A phenylalanine on one of the target's helices is the landmark of this site, with two arginines close by and a pair of isoleucines on a neighboring strand. The target is an archaeal protein containing a TrmB transcription regulator N-terminal domain, and the binder is an antibody Fv. All structures and binding changes here are predicted, not measured.

Target sequence: MVSMEQVENDMARELMVSMDVIKVYMLLIRKGMLNAREIADELKIDISKVNDALSNLLRDGACIEINGRYEALNPRFAVTNMYRMLCLRMNREVKRNERIDGIASILEKVYDDARR

Starting Fv: VH: QVQLVQSGGEVKKPGASVKVSCKASGYLYDFFAISWVRQAPGQGLEWMGWIDQEDGKTNYEQKFQGRVTMTTDTSTGTAYMELRSLTSDDTAVYYCARTLLFRLIFGGGMVLLVWGQGTTVTVSS VL: DIQLTQSPDSLAVSLGERATINCKSSQSLYDEFLEVNLLAWYQQKPGQPPKLLIYWLSERLSGVPDRFSGSGSGTDFTLTISSLQAEDVAVYYCQQSGSETATFGGGTKVDIK

This is the structural model for those sequences.
């Protein structure tokens, strides 16, 4: 059985992003729309690190911003977009990746459950 | 708080040009585009094209190729749409919209997330 | 070009009843890689700009009431308002994004019966 902590570590490794990025994304899929201050308060990290993480997530098409609040895109899209952006930055051919697909599938269930 | 604020309405004669502005407040976004959509009186929505805020790349609907120019000024967060050689058929409300573009290997995707208030352009002799 | 046909052109529904709006695409909007249908729904009230409700078939934007739902597959899509409220009186548009361009349906006006 794969723990959520292991999934988050795998995600950070496969997408080559900081754990701050993963923590912010995971909070948004669980809690819905939040502003940067709310995210910083919840995660107990500096707002500057939250803003850096949000900038990364926005750049990679993993979340959207509406009226100063942030909402995670469904992991099926978000994880795939982050992977594609990694491939482009690394000058690699973008191909289907079963490990990324597996991560996206697990996180989509978390996302869906939070919206029930 | 991010808002899109458009320039005021305009009255133009046939053959003239119009340039509508759309100012975004809030964050600068590398992967967002600004779409322009118009709506003639009593009619539906007609997508005109988009401009990528990051690199200035444009994609125009075929109908407007050659008549439209979309630009952006990243220092002010303002997008512009210029429509030339106006006719009465160009009378419409013109909207800008922050657009999330999904660069999909197998096709494109776009979602028009936040819309400006609209700019009425009237073309009459 | 992908064309979208909405039906009906207008619809009158009693408060609290279900409203059903159909959108048909000339081509499949299904993306096999992402396993989604690239269809969005917008609401436009008189004198206001359109507002995004649902993207990629069934993904409801935060703040959109859960009485709004999208369904369908391939070429046939439906927006359902499970219990019509007074504030739901508007014109509704479907929008495809299965290509690098966008196309809107012709719109469906929803009124209270």
């Amino acid at each position: 059985m794969v723990s959520m902590e292991q999934v988050e570590n795998d995600m950070a490794r496969e997408l080559m992003v900081s754990m701050d990025v993963i923590k912010v994304y995971m909070l948004l899929i669980r809690k819905g729309m939040l502003n940067a201050r709310e995210i910083a308060d919840e995660l107990k990290i500096d707002i500057s690190k939250v803003n850096d993480a949000l900038s990364n997530l926005l750049r990679d098409g993993a979340c959207i911003e509406i009226n100063g609040r942030y909402e995670a895109l469904n992991p099926r899209f978000a994880v795939t977009n982050m992977y594609r952006m990694l491939c482009l930055r690394m000058n690699r051919e973008v191909k289907r990746n079963e490990r990324i697909d597996g991560i996206a599938s697990i996180l989509e269930k978390v996302y869906d459950d939070a919206r029930r | 708080q991010v808002q899109l604020v458009q320039s005021g309405g305009e009255v133009k004669k046939p053959g003239a040009s119009v340039k509508v502005s759309c100012k975004a407040s809030g964050y600068l976004y590398d992967f967002f585009a600004i779409s322009w959509v118009r709506q003639a009186p009593g009619q539906g929505l007609e997508w005109m094209g988009w401009i990528d805020q990051e690199d200035g790349k444009t994609n125009y609907e075929q109908k407007f190729q050659g008549r439209v120019t979309m630009t952006t000024d990243t220092s002010t967060g303002t997008a512009y749409m210029e429509l030339r050689s106006l006719t009465s058929d160009d009378t419409a409300v013109y909207y800008c919209a922050r657009t999330l573009l999904f660069r999909l290997i197998f096709g494109g995707g776009m979602v028009l997330l936040v819309w400006g208030q609209g700019t009425t352009v009237t073309v009459s002799s | 070009d992908i064309q979208l046909t909405q039906s009906p052109d207008s619809l009158a529904v009693s408060l609290g009843e279900r409203a059903t709006i159909n959108c048909k695409s000339s081509q499949s909007l299904y993306d096999e890689f992402l396993e989604v249908n690239l269809l969005a729904w917008y609401q436009q009230k008189p004198g206001q700009p359109p507002k995004l409700l649902i993207y990629w078939l069934s993904e409801r934007l935060s703040g959109v009431p859960d009485r709004f739902s999208g369904s369908g597959s391939g070429t046939d899509f439906t927006l359902t308002i499970s219990s019509l409220q007074a504030e739901d009186v508007a014109v509704y548009y479907c929008q495809q994004s299965g290509s690098e361009t966008a196309t809107f349906g012709g719109g469906t006006k929803v009124d209270i019966k």

Numbering runs sequentially along each chain. Binder residues are marked heavy or light, and all others belong to the target. That phenylalanine is F77, and the light chain starts out gathered around it. Each mutant is built on and compared with the best design so far, the reference.

When light V36->S is modeled, the complex is greatly stabilized, and this mutant becomes the reference. Valine and serine both lie against F77 from CDR-L1, so the local contacts don't explain the gain. The pose shifts, bringing heavy L100 onto I64, heavy F106 onto R84 and heavy V2 onto N67, while light F33 leaves R96. The smaller side chain may let the whole Fv settle differently.

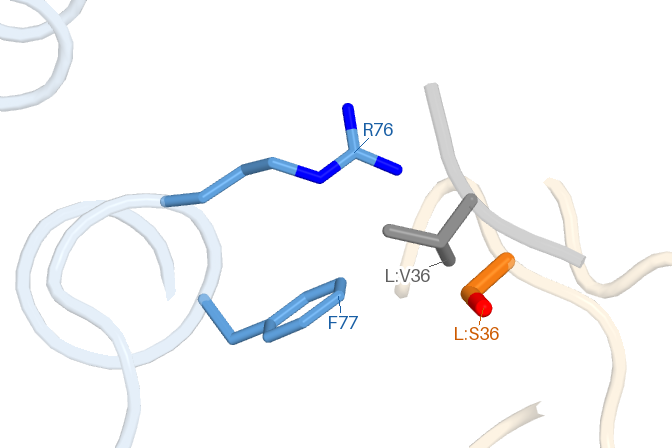
Light V36->S beside R76 and F77, with the old side chain gray, the new one orange and target residues blue. These views use one predicted model apiece and draw its polar contacts as dashes; the discussion ignores those that don't recur across predictions.

Heavy F106->H with heavy V114->L is a probable impairment, so the reference stays. In CDR-H3, the phenylalanine rests on R84, whereas histidine finds no stable partner. Heavy 114 only trades a glancing touch on I66 for one on N67. Losing the R84 contact is a plausible cause, but this pair can't separate the two substitutions.

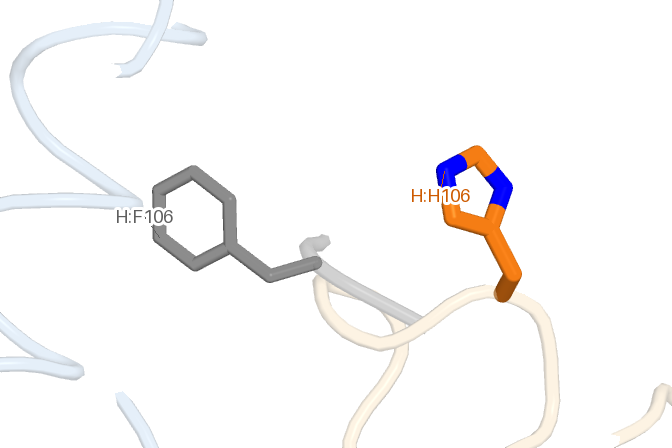
Heavy F106->H, with the old binder laid onto the new pose and no target residue near enough to draw.

After light L61->M, the model shows a loss in affinity relative to the reference. This CDR-L2 leucine sits against I66, and methionine moves over to I64. Heavy L113 also loses I66, and light S62 loses a backbone hydrogen bond to E71. Both side chains are hydrophobic, which suggests that shape matters along this strand.

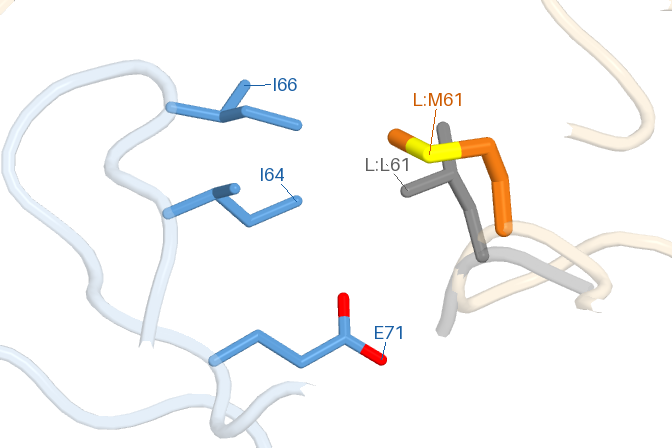
Light L61->M near I64, I66 and E71.

The binder bearing light L61->D is predicted to underperform the reference badly. The model can't place it with confidence, so there are no new contacts to read. Aspartate would put a negative charge beside two isoleucines and the acidic E71, probably a poor exchange for leucine's nonpolar contact.

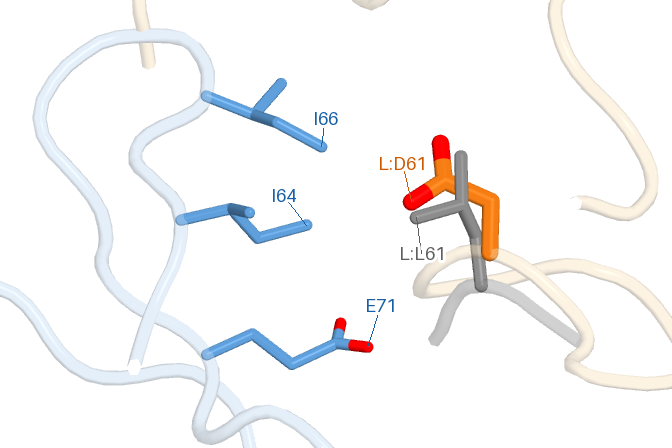
Light L61->D laid onto the earlier design's pose, near I64, I66 and E71.

Light L34->Y leaves the Fv a stronger predicted binder, and it is carried forward. The CDR-L1 leucine only brushes F77, N81 and R84. Tyrosine lies against F77, T80 and N81 and hydrogen bonds to N81 and R84. A ring tipped with a hydroxyl seems well matched to a helix face that mixes aromatic and polar groups. Light E59 also gains a hydrogen bond to Y111.

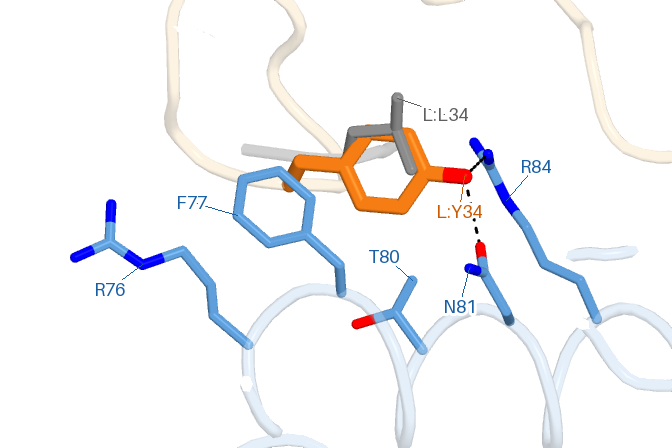
Light L34->Y among R76, F77, T80, N81 and R84, with the old binder laid onto the new pose.

With heavy F106->H alone in place, the Fv plausibly binds much worse in the model, and the reference stands. Histidine again fails to take over the contact with R84. The pose shifts, and heavy F31, L100 and L113 come off L58, I64 and I66, respectively. This time the substitution is isolated. I infer that phenylalanine's nonpolar ring against the arginine helps seat the heavy chain, a job the smaller, more polar ring can't do.

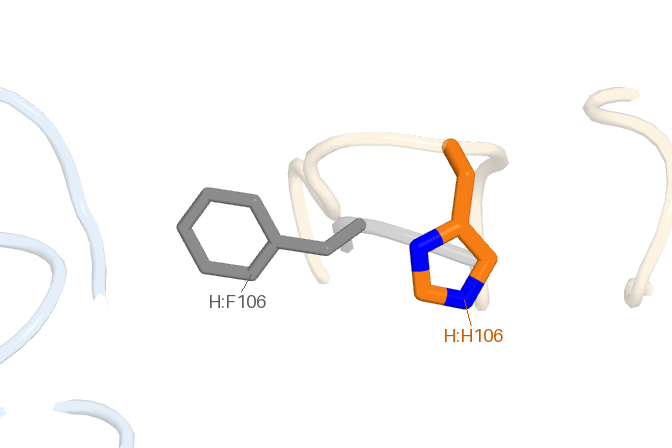
Heavy F106->H, with the old binder laid onto the new pose and no target residue within drawing range.

Modeling heavy Y29->N together with light L61->V strongly destabilizes the complex, so neither is kept. In CDR-H1, the tyrosine leans on L58, while asparagine holds no lasting contact. The shorter valine merely grazes I66 and E71, and light Y34 loses its hydrogen bond to R84. Two hydrophobic contacts fade at once, and either could be responsible.

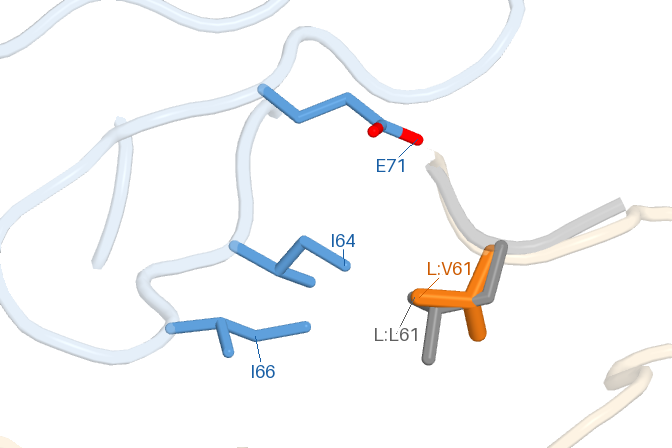
Light L61->V near I64, I66 and E71.

Heavy L113->W is a probable wash, and leucine stays. From CDR-H3, leucine covers both I64 and I66, whereas tryptophan contacts only I64. Heavy F31 picks up S55 elsewhere. There appears to be room for a large ring here, but no reward for it.

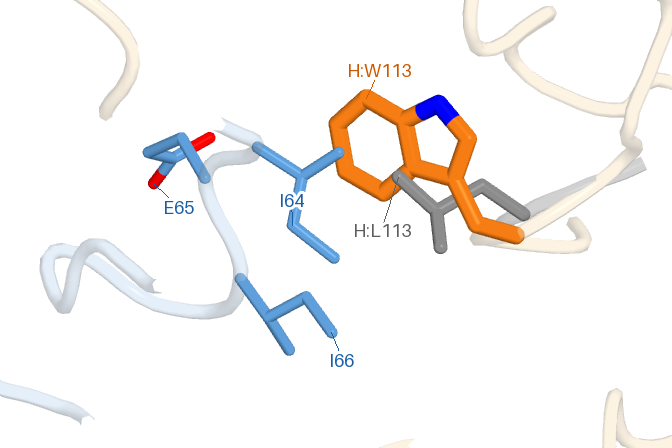
Heavy L113->W beside I64, E65 and I66.

After heavy Y29->L plus light Y34->W, predicted affinity falls far below that of the reference. The leucine hardly reaches L58. Tryptophan covers F77, T80, N81 and R84 but makes neither of tyrosine's hydrogen bonds, and heavy L100 and L113 lose I64 and I66. Ring area may be no replacement for a well-placed hydroxyl, though the heavy-chain substitution could account for the drop too.

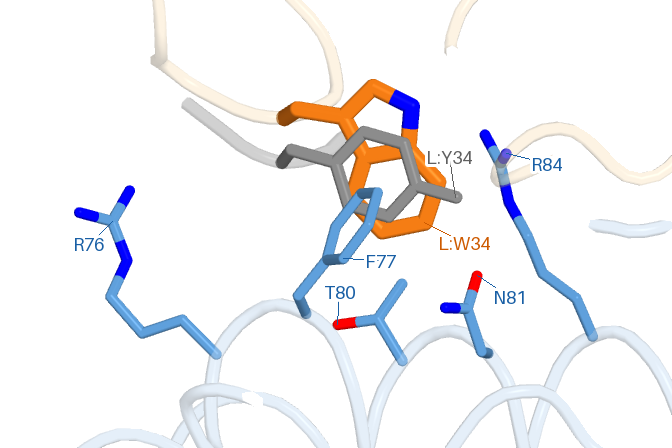
Light Y34->W among R76, F77, T80, N81 and R84.

The binder bearing light D31->W is predicted to perform like the reference, which stays. This CDR-L1 aspartate has no steady partner, and even tryptophan only skims R84. The position is probably too peripheral for the swap to matter.

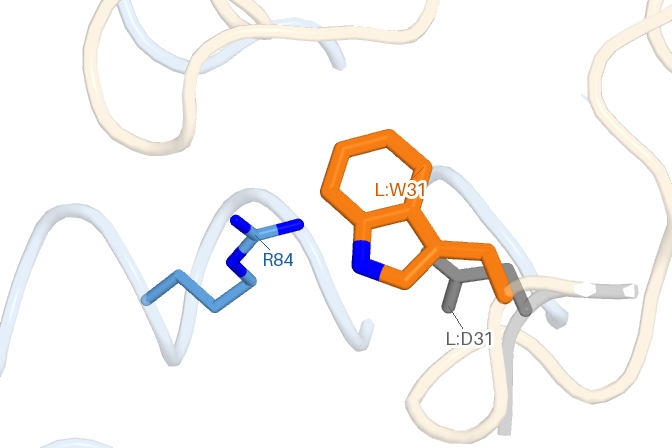
Light D31->W near R84.

Light Y34->R with light L61->I leaves a much weaker predicted binder, and both are dropped. Arginine gives up tyrosine's snug fit and hydrogen bonds, only brushing R76, F77 and R84, where like charges may repel it. Isoleucine loses I66 and scarcely meets I64 and E71, perhaps because it branches closer to the backbone than leucine. The blame can't be divided between them.

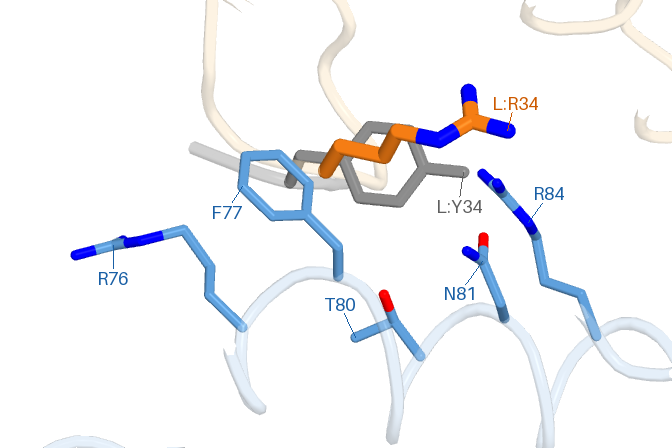
Light Y34->R among R76, F77, T80, N81 and R84.

With heavy L28->F and heavy G107->I in place, the modeled Fv plausibly binds better, and the pair enters the reference. The CDR-H1 leucine has no steady contact, but phenylalanine nestles against L54, S55, L58 and Y70, a largely hydrophobic patch suited to a ring. Heavy Y27, F31 and Q3 gain contacts with N51, S55 and N67, respectively, although the light chain's hydrogen bonds to R84 and Y111 go. Heavy 107, in CDR-H3, has no stable partner before or after. The contacts point to the phenylalanine, but an effect of isoleucine on loop shape can't be excluded.

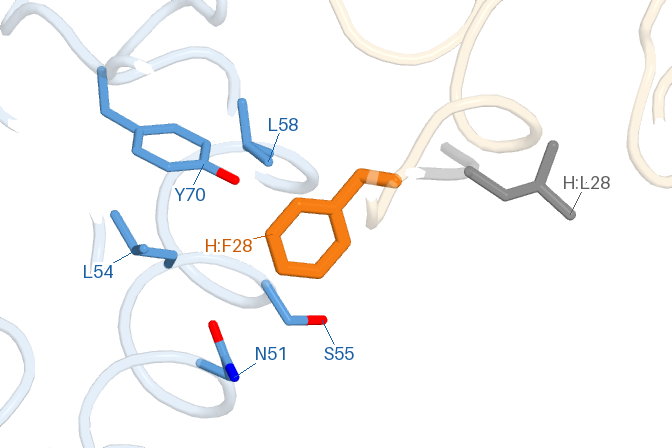
Heavy L28->F among N51, L54, S55, L58 and Y70, with the old binder laid onto the new pose.

When heavy R103->V and light F33->D are modeled, the complex is destabilized, and the reference holds. Heavy 103 has no lasting target contact as either residue. In CDR-L1, aspartate keeps touching R84 and forms a salt bridge with it, but loses phenylalanine's contact with V94. Heavy F106 also leaves N81 and M85, and heavy L101 leaves G61. Whichever substitution is responsible, the new charge pair apparently doesn't cover the cost.

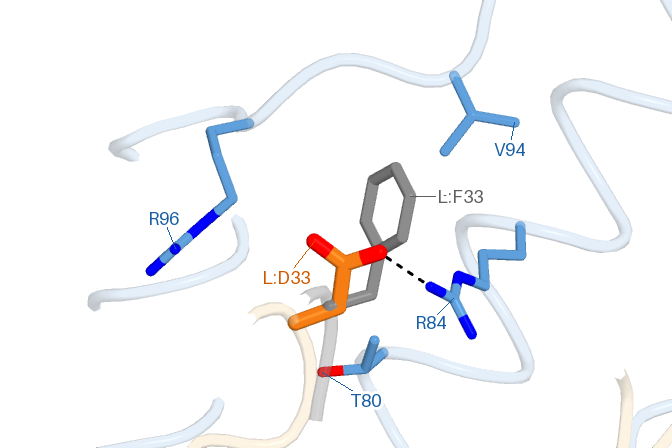
Light F33->D near T80, R84, V94 and R96.

Heavy L101->I with light S62->P is a probable wash, so neither is adopted. Both CDR-H3 side chains rest on G61. In CDR-L2, proline trades serine's hydrogen bond to E71 for close contact with M33 and E71. These may be even exchanges, or the two effects may cancel.

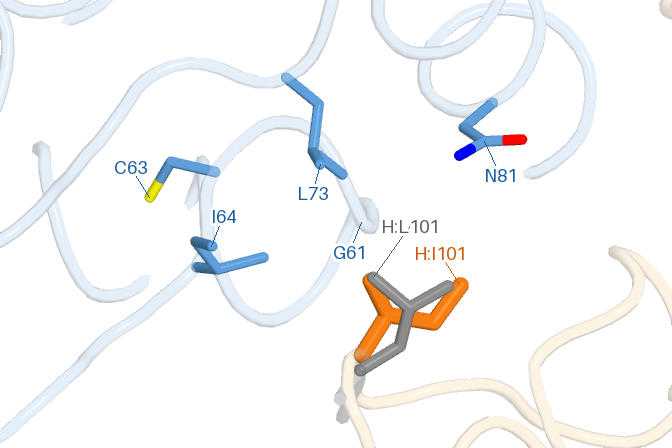
Heavy L101->I near G61, C63, I64, L73 and N81.

After heavy F31->L, the model shows parity in affinity with the reference, and phenylalanine stays. The CDR-H1 ring spans S55, L58 and R59, while leucine keeps only L58. That suggests the hydrophobic contact with L58 is the useful part.

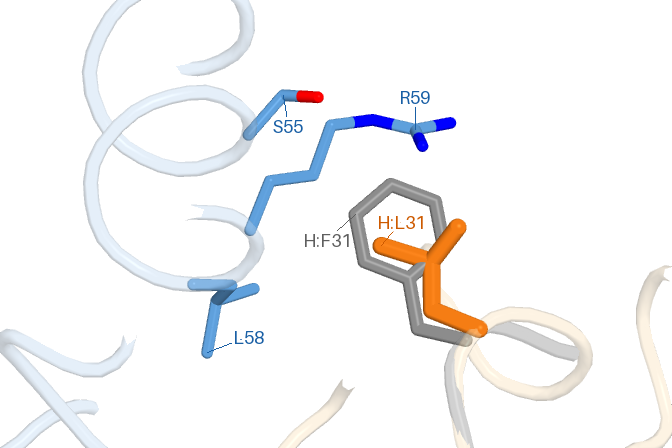
Heavy F31->L beside S55, L58 and R59.

The best design overall carries light V36->S, light L34->Y, heavy L28->F and heavy G107->I. It is predicted to bind far better than the start, with a confidently modeled interface.

Final Fv: VH: QVQLVQSGGEVKKPGASVKVSCKASGYFYDFFAISWVRQAPGQGLEWMGWIDQEDGKTNYEQKFQGRVTMTTDTSTGTAYMELRSLTSDDTAVYYCARTLLFRLIFIGGMVLLVWGQGTTVTVSS VL: DIQLTQSPDSLAVSLGERATINCKSSQSLYDEFYESNLLAWYQQKPGQPPKLLIYWLSERLSGVPDRFSGSGSGTDFTLTISSLQAEDVAVYYCQQSGSETATFGGGTKVDIK

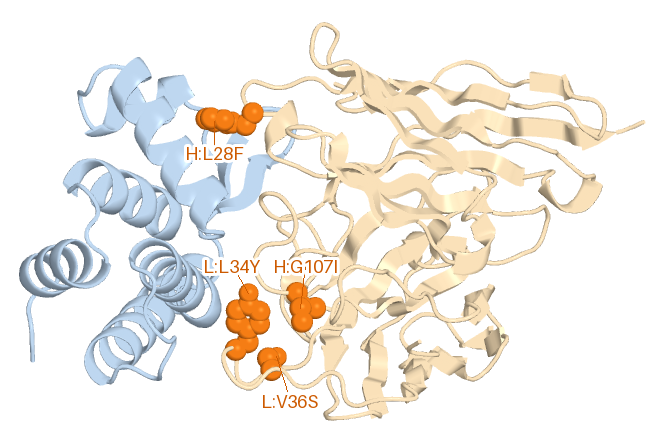
The whole final complex, with the target pale blue, the binder pale orange and side chains that differ from the start as orange spheres.

On the helix carrying F77, N81 and R84, the predictions favor a small serine at light 36, a tyrosine that both packs and hydrogen bonds at light 34, and phenylalanine at heavy 106. Along the I64 to I66 strand, they favor leucine at light 61, even though it makes no firm contact in the final model, and accept leucine or tryptophan at heavy 113. Around L58 and Y70, they favor phenylalanine at heavy 28, tested only alongside heavy I107, and either phenylalanine or leucine at heavy 31. The heavy R98 salt bridge to E65 and the light W56 and E59 contacts with F77 appear at both start and finish but are never varied.

The clearest things to avoid are aspartate or methionine at light 61 and histidine at heavy 106. On evidence from paired substitutions only, be wary of replacing heavy Y29, light F33 or light Y34. Despite the site's arginines, the models mostly favor well-fitted rings and nonpolar side chains over added charge or sheer bulk.